# Mutating a nanobody against UreG

The surface this nanobody covers lies on the urease accessory protein UreG of Staphylococcus aureus. It takes in the C-terminal helix, the tail that follows it, and neighboring strands and loops, with a mix of charged and hydrophobic side chains.

Target sequence: MANPIKIGIGGPVGAGKTQLIEKVVKRLSKEMSIGVITNDIYTKEDEKILVNSGVLPESRIIGVETGGCPHTAIREDASMNFAAIDELLERHDDIELIFIESGGDNLAATFSPELVDFSIYIIDVAQGEKIPRKGGQGMIKSDFFVINKTDLAPYVGASLEQMAEDTKVFRGKRPFTFTNLKTDEGLDEVIDWIERDTLLKGLS

Starting nanobody: EVQLVESGGGLVQPGRSLTLSCAASGFEFEFPVSGWYRQAPGKQRELVAAIFKKRTKYADSVKGRFTISRDNAKNSIYLQMNSLRPEDTALYYCAARNYDRGSWYWGQGTQVTVSS

This is the structural model for those sequences.
Amino acid sequence: MANPIKIGIGGPVGAGKTQLIEKVVKRLSKEMSIGVITNDIYTKEDEKILVNSGVLPESRIIGVETGGCPHTAIREDASMNFAAIDELLERHDDIELIFIESGGDNLAATFSPELVDFSIYIIDVAQGEKIPRKGGQGMIKSDFFVINKTDLAPYVGASLEQMAEDTKVFRGKRPFTFTNLKTDEGLDEVIDWIERDTLLKGLS
Amino acid sequence: EVQLVESGGGLVQPGRSLTLSCAASGFEFEFPVSGWYRQAPGKQRELVAAIFKKRTKYADSVKGRFTISRDNAKNSIYLQMNSLRPEDTALYYCAARNYDRGSWYWGQGTQVTVSS
Repeated sequence: MANPIKIGIGGPVGAGKTQLIEKVVKRLSKEMSIGVITNDIYTKEDEKILVNSGVLPESRIIGVETGGCPHTAIREDASMNFAAIDELLERHDDIELIFIESGGDNLAATFSPELVDFSIYIIDVAQGEKIPRKGGQGMIKSDFFVINKTDLAPYVGASLEQMAEDTKVFRGKRPFTFTNLKTDEGLDEVIDWIERDTLLKGLS
Repeated sequence: EVQLVESGGGLVQPGRSLTLSCAASGFEFEFPVSGWYRQAPGKQRELVAAIFKKRTKYADSVKGRFTISRDNAKNSIYLQMNSLRPEDTALYYCAARNYDRGSWYWGQGTQVTVSS
């Protein structure tokens, strides 16, 4: 069987990681065999959200309960996530793509290179216009960067233009986009990046 | 400002090997997709191989014979071409996709001719 592509989704609590996975999986699962692994500190709440959404059969979603060490679970000691990958492939040997959602206030840029092939880091405008200016490792090192909840910008006094300029300072040419996942604004850019860049589709 | 310069082309007998190199300058070499295209006389340019991080893709006609690799420290992309055939004769272009997805940076090409 082909080795599935593994994409890590990281970012602060409330940024929209689980919703991003839900929206992307809803679009891609029509054409691809997909699995999802979630990491939660003390409960499997993100697993439950995804199961209840109906975007995938429950057998394709595995929640990992990390305890107090969610950063370790995706980097220094990823044994539970490796075991979850093995279990997904045992259940469904045709899986082509696995999303791995980080838990807690995890820094997705610190996903172990052995665990994921590509990473997405997501923040939202409500967490502050200045997050791109501060240049955290998740924003800098991720393969794709998402700034979500753009509809909140006027209410929190954030300038999307300023956030974009600050983002370019730290990311250079590495891609990023603005999204509103409630309306699917910007979702096509994320899907396109996954299909064309991580899966190398549509090359002519 | 961005420049891609190919090298390593030449005349070679069928069944032999060549390594093409592409040196990139004028930008940080972290494009999401890089690759090699080729164009034979009278034909359209076609993908030979593409690479992004660990992910690779090959044209069916070269799969198993050609290997793409990338050395980010040297800002270089390589194409190892084994078991060359006359139908591999073409002008080979190094390419790197700009973030905007609708554009590619292209080299000027290096000629590969496979003939006995």

All structures and binding effects here are model predictions, and experiments might show something different. Residues are numbered sequentially along each chain, not by an antibody scheme. Mutations are always in the binder, whose variable loops are CDR1, CDR2 and CDR3. Each variant is built on the best design so far and compared with it.

## K53R and R101M

What happens with arginine at 53 in CDR2 and methionine at 101 in CDR3? The pair is predicted to impair binding and is dropped.

R53 keeps the salt bridge to the target's D143 but loses lysine's hydrogen bond to the backbone of target D117. M101 still rests on target W193, but gives up a salt bridge to target D192 and a backbone hydrogen bond to target R196. Either site could account for the loss.

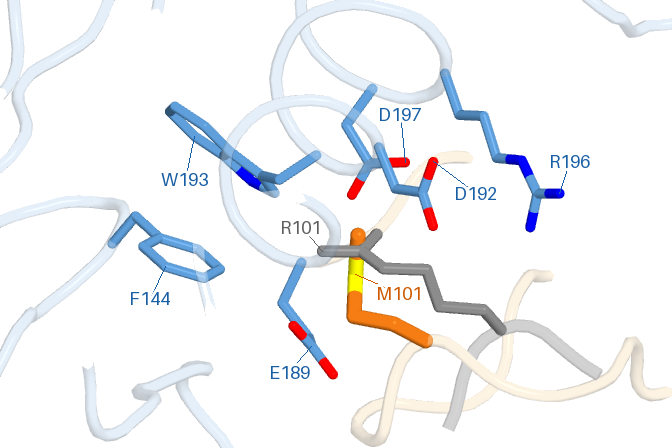
R101M, with the old side chain in gray, the new one in orange, and target residues including D192, W193 and D197 in blue. Each close-up shows one of several predicted models, with close polar atoms joined by dashes; the description keeps to bonds found in a majority of the models.

## F31Q and W104V

Can glutamine and valine replace aromatic residues in CDR1 and CDR3? This is expected to hurt badly, so the starting design stays.

Q31 meets the target's R174, where F31 has no lasting contact. Valine, however, loses tryptophan's packing against target L203 and only grazes target R196. Contacts along the target's tail rearrange, suggesting that bulk at 104 helps seat it.

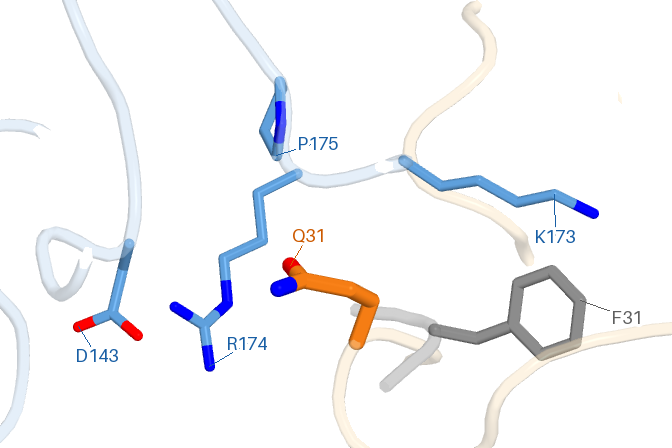
F31Q beside the target's K173, R174 and P175.

## F52V and K53Y

What if CDR2 carries valine at 52 and tyrosine at 53? Binding is predicted to be severely impaired, and neither mutation is kept.

F52 normally lies against the target's F118 and D197, while K53 pairs with target D143. Valine offers less surface and tyrosine no positive charge. These are plausible causes, but the variant cannot be placed reliably, so its contacts are unknown.

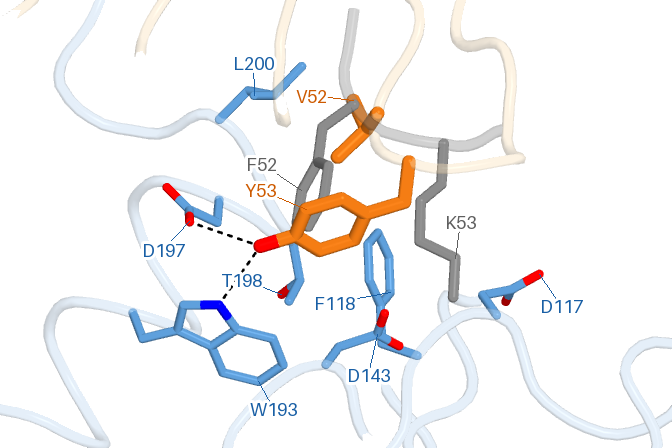
F52V and K53Y with the target's D117, F118, D143 and D197.

## R97P and Y99H

How does CDR3 take proline at 97 and histidine at 99? The combination is predicted to be deleterious and is set aside.

H99 keeps tyrosine's contact with the target's P175 and adds a hydrogen bond to target D197. Proline loses arginine's salt bridge to that aspartate, and the binder shifts. Since proline restricts the backbone, altered loop shape may contribute.

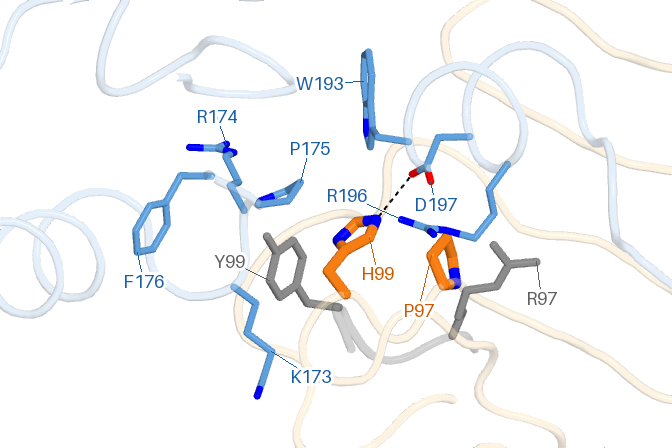
R97P and Y99H near the target's P175, R196 and D197.

## V33K and K54V

What about a lysine added to CDR1 and another removed from CDR2? This variant is expected to hurt greatly and is discarded.

V33 sits against the target's D197 and L200, whereas K54 only brushes target P113. No dependable bound structure emerges for the variant. One possibility is that lysine is too long for the space valine occupies.

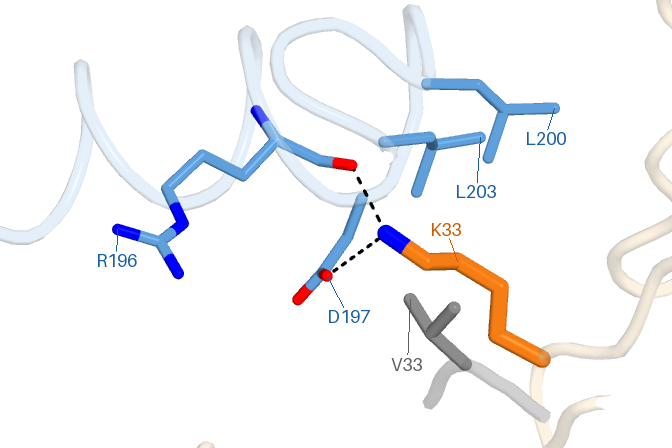
V33K among the target's R196, D197, L200 and L203.

## R55N and R97P

How do asparagine in CDR2 and proline in CDR3 compare with the arginines they replace? They are predicted to impair binding, leaving the starting design in place.

N55 hydrogen bonds to the backbone of the target's T198 and still touches target L200, but leaves target I5 and F118. P97 again loses the salt bridge to target D197, and the binder's R101 loses its own to target D192. Proline, common to both setbacks at 97, is the likelier cause.

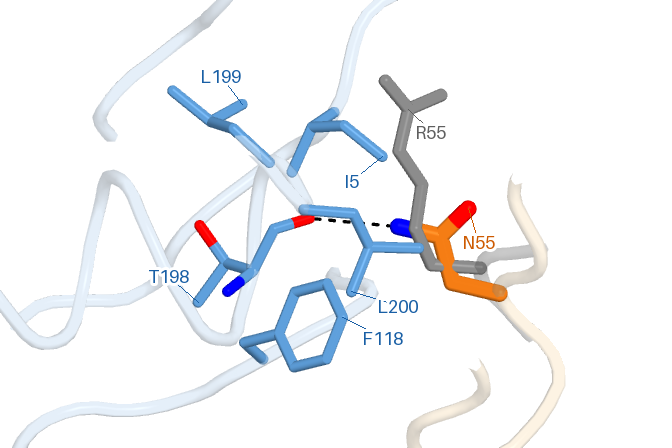
R55N beside the target's I5, F118, T198 and L200.

## F27Q, K53H, K54W and R101I

What follows from mutating all three loops at once? The set is predicted to be strongly deleterious and is not retained.

F27 and K54 have little or no contact to lose, but K53 and R101 form salt bridges with the target's D143 and D192. Neither isoleucine nor the mostly uncharged histidine is a good partner for aspartate. Without a trustworthy model of the complex, this remains an inference.

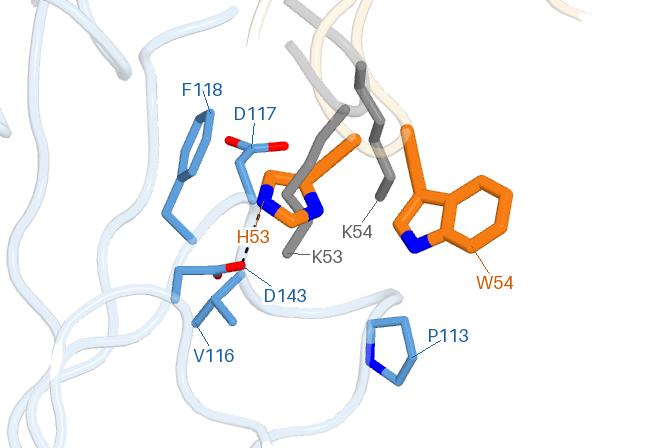
K53H and K54W with the target's P113, D117, F118 and D143.

## K53I and K54N

Can isoleucine and asparagine stand in for the adjacent CDR2 lysines? The exchange is expected to hurt severely and is rejected.

The binder's placement is again uncertain. Isoleucine can reproduce neither K53's salt bridge to the target's D143 nor its hydrogen bond to target D117. Every replacement of K53 has fared poorly, although always alongside another mutation.

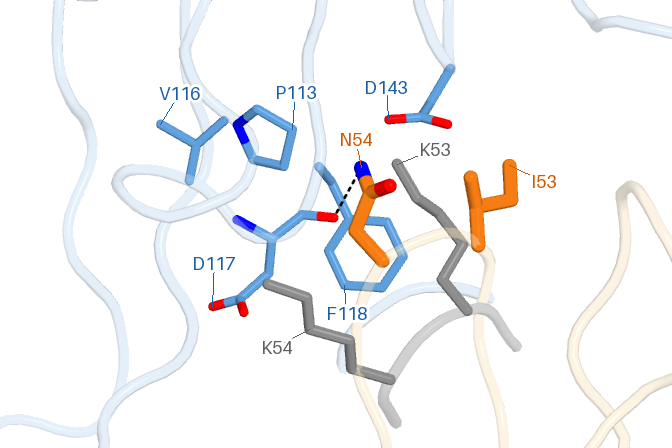
K53I and K54N near the target's P113, D117 and D143.

## V33H, R55S, Y99M and R101E

What do these mutations, including a charge reversal in CDR3, do together? They are predicted to impair binding sharply, and none carries forward.

The new contacts cannot be read with confidence. Serine lacks the reach that lets R55 lie across the target's I5, F118 and L200, and methionine removes the ring beside target P175. H33 may crowd its site, and E101 may repel target D192.

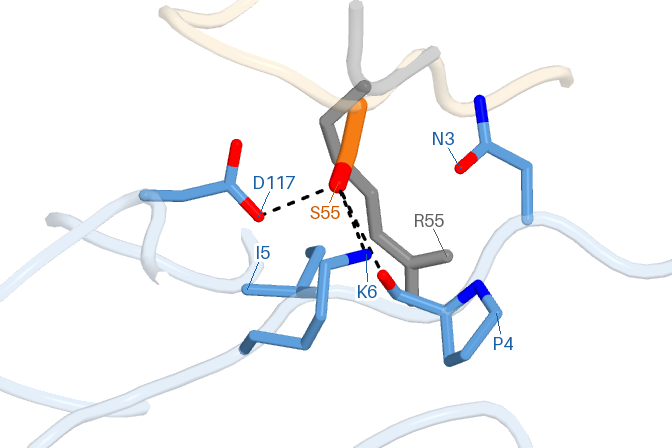
R55S, with the old binder laid onto the new pose, near the target's N3, I5, K6 and D117.

## V33S and R101P

How does the binder respond to serine at 33 and proline at 101? The pair is predicted to be neutral, so the starting design remains the best so far.

S33 trades valine's contact with the target's L200 for a hydrogen bond to target D197. P101 holds none of arginine's contacts. Either R101 is dispensable or a gain at 33 offsets its loss.

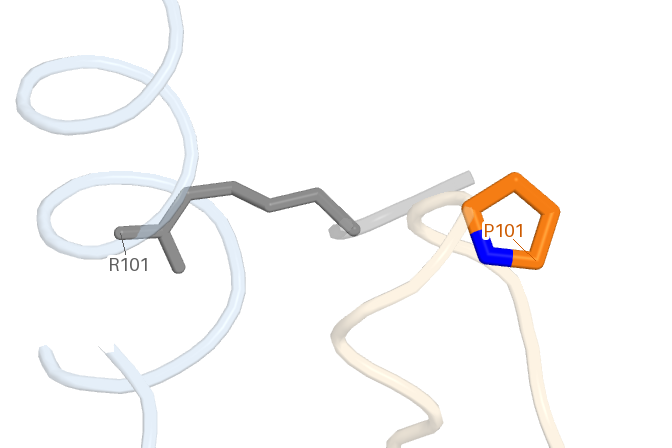
R101P, with the old binder laid onto the new pose and no target residue close enough to draw.

## P32L and R97E

What if position 32 becomes leucine while the charge at 97 is reversed? Predicted binding hardly changes, and the variant is not adopted.

Neither proline nor leucine at 32 steadily touches the target. Position 97 faces the target's oppositely charged R196 and D197. Arginine pairs with the aspartate and glutamate with the arginine, so each has an attraction and a repulsion, which may explain the tie.

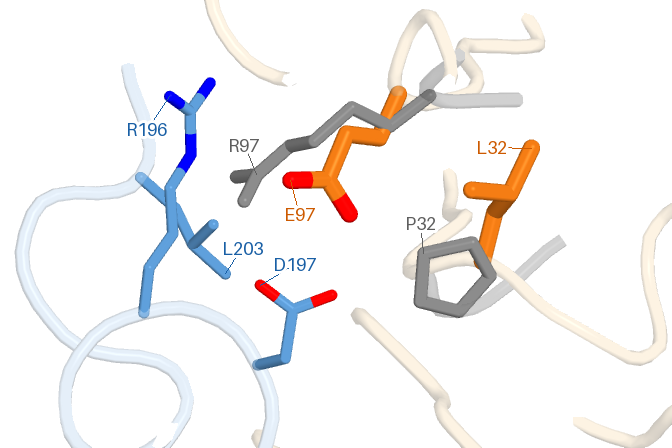
P32L and R97E with the target's R196, D197 and L203.

## R97M and Y105M

Does methionine near each end of CDR3 make a difference? It is expected neither to help nor to hurt, and the starting design stays.

M97 lies against the target's R196, shedding both the repulsion from it and the salt bridge to target D197. M105 loses only a glancing contact with target K173. Charge at 97 appears optional, which suggests that proline's trouble there concerns shape.

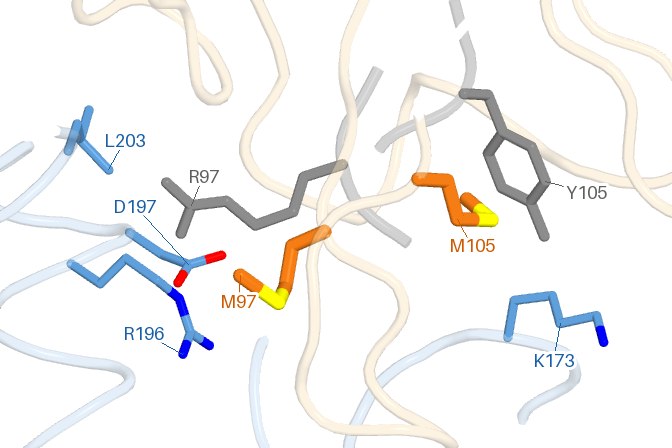
R97M and Y105M near the target's K173, R196 and D197.

## F52I and Y99W

What comes of isoleucine at 52 and a larger ring at 99? The predicted effect is neutral, and neither is kept.

I52 preserves packing with the target's F118 and D197 and also reaches target L200. W99 stays on target P175, adding contact with target F176 and a backbone hydrogen bond to target R196. Losses elsewhere, such as the binder's L47 leaving target L203, may cancel these gains.

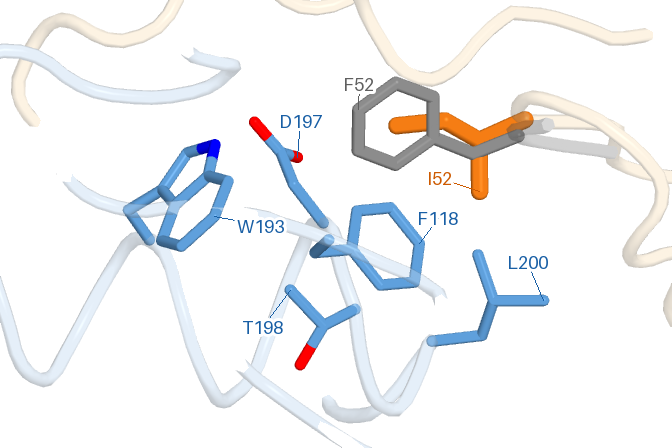
F52I among the target's F118, D197 and L200.

## V33A and R55Q

How do shorter side chains fare at 33 and 55? They are predicted to improve binding, and this variant becomes the best design so far.

A33 keeps contact with the target's D197, and Q55 with target I5 and F118, while both release target L200. The binder's A50 now meets target L203, and its F52 meets target T198. Smaller residues may let their neighbors settle closer, though neither mutation can be credited alone.

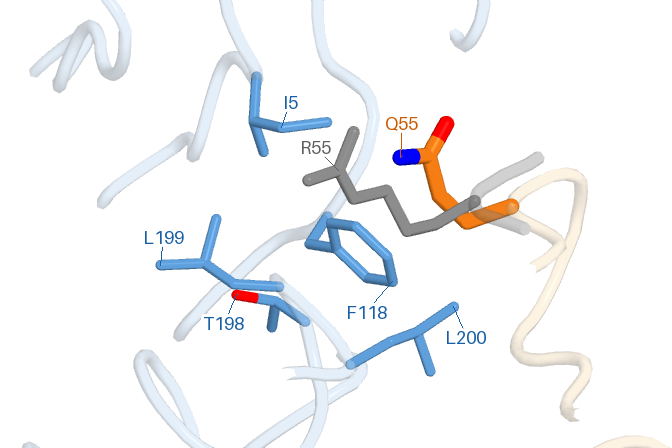
R55Q beside the target's I5, F118 and L200.

## A33S, K57R, Y99F and D100P

What happens when serine, arginine, phenylalanine and proline enter across the loops? The set is expected to help, and all four mutations carry forward.

The binder shifts, and S33 hydrogen bonds to the target's D197 through both side chain and backbone, where alanine only packs. R57 preserves lysine's hydrogen bond to the backbone of target L200. F99 stays against target P175 and W193 but loses the hydrogen bond to target D197, while P100 gives up a salt bridge to target K173. Serine's fit with the aspartate is an appealing explanation, but its effect is not isolated.

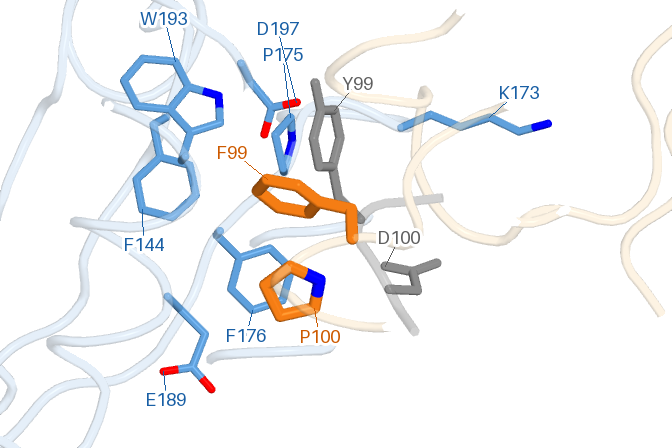
Y99F and D100P with the target's K173, P175, E189 and W193.

## R97W and F99Y

How does this CDR3 handle tryptophan at 97 and a return to tyrosine at 99? The pair is predicted to leave binding about the same and is not taken up.

W97 keeps arginine's packing against the target's R196 but loses salt bridges to target D192 and D197. The restored tyrosine hydrogen bonds to target R196 and D197, possibly making up the difference.

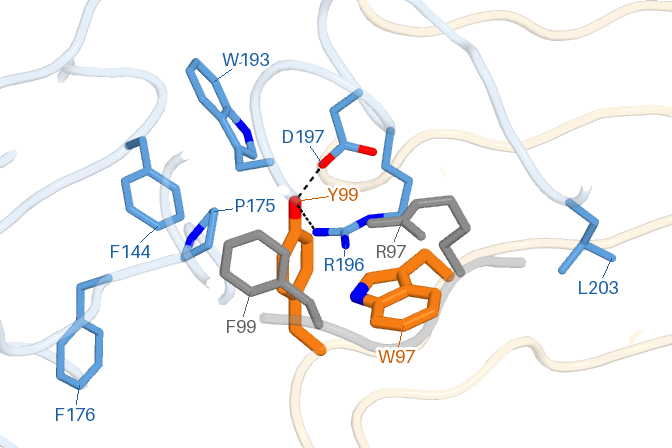
R97W and F99Y near the target's P175, R196 and D197.

## P32R and Q55N

What about arginine at 32 with a shorter amide at 55? This pair is predicted to be beneficial and joins the best design so far.

In the current arrangement P32 simply rests against the target's D197. Arginine makes that contact a salt bridge and also lies on target P175. N55 exchanges packing with target I5 and F118 for contact with target L200 and a hydrogen bond to the backbone of target T198. Either new polar interaction could contribute.

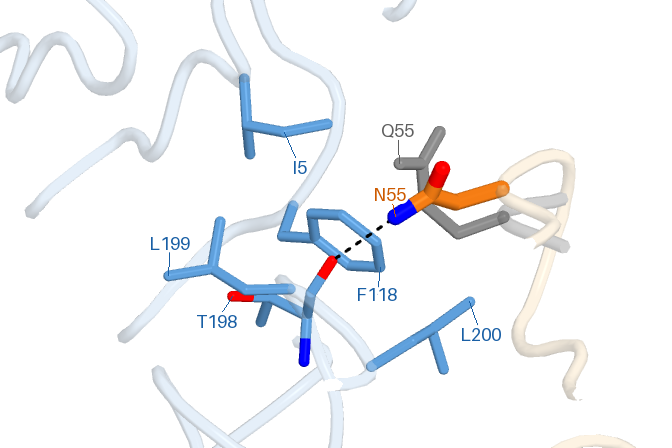
Q55N among the target's I5, F118, T198 and L200.

## N55Q and W104F

What if glutamine returns at 55 while the ring at 104 shrinks? Little change in binding is expected, so N55 and W104 stay.

Q55 moves back to the target's I5 and F118, losing the hydrogen bond to target T198. F104 retains contact with target L203, unlike the earlier valine, and adds target G202. Unless the effects cancel, either amide serves at 55, which points to P32R as the source of the preceding gain.

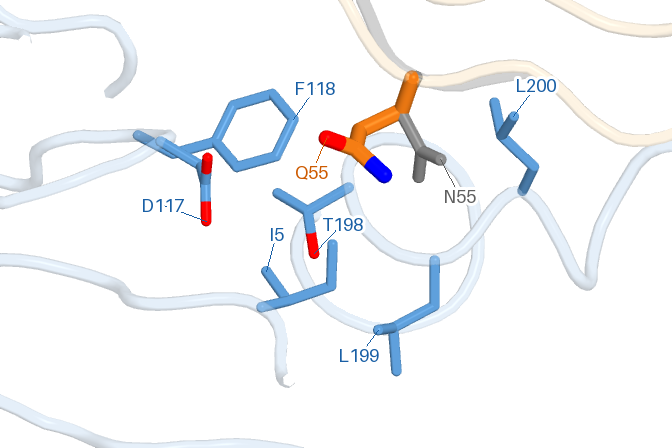
N55Q with the target's I5, F118, T198 and L200.

## S33I, R57K, R97W and F99Y

How do R97W and F99Y behave alongside isoleucine at 33 and lysine at 57? Together they are predicted to impair binding and are dropped.

I33 touches more of the target but loses serine's side-chain hydrogen bond to target D197. The binder shifts, and its R32 and position 97 both lose their salt bridges to that aspartate, although Y99 gains a hydrogen bond to it. K57 keeps arginine's contacts. Because the CDR3 pair was tolerated earlier, the bulkier I33 is the leading suspect.

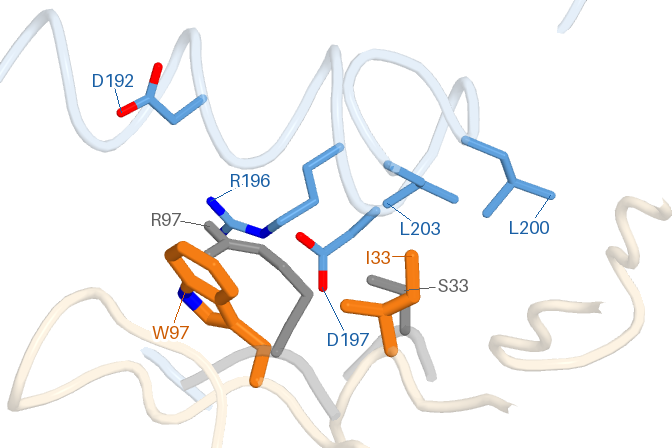
S33I and R97W near the target's D192, R196, D197 and L203.

## The final design

The overall best design carries P32R, V33S, R55N, K57R, Y99F and D100P, which together are predicted to improve binding greatly over the start. Its interface is modelled with confidence.

Final sequence: EVQLVESGGGLVQPGRSLTLSCAASGFEFEFRSSGWYRQAPGKQRELVAAIFKKNTRYADSVKGRFTISRDNAKNSIYLQMNSLRPEDTALYYCAARNFPRGSWYWGQGTQVTVSS

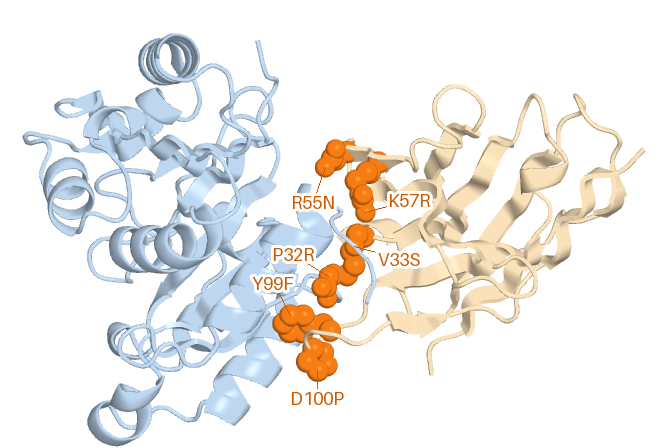
The whole final complex, with the target in pale blue, the binder in pale orange and side chains that differ from the start as orange spheres.

## What this target wants from a binder

The predictions favor polar partners around the target's D197: a small hydrogen-bonding serine at binder position 33 and an arginine at 32. They also favor lysine at 53, which links the target's D143 with the backbone of its D117.

Hydrophobic contacts complete the modelled interface, with phenylalanine or isoleucine at binder position 52 against target F118 and an aromatic ring at 104 against target L203. An amide at 55 and a basic residue at 57 suit the region where the target's helix gives way to its tail. Binder position 99 accepts several aromatic residues, and 97 tolerates either charge or a large hydrophobic side chain.

The predictions disfavor replacing the binder's K53, placing proline at 97, putting bulky residues at 33, or cutting 52 or 104 down to valine. Since every variant combines mutations, each of these preferences is an inference.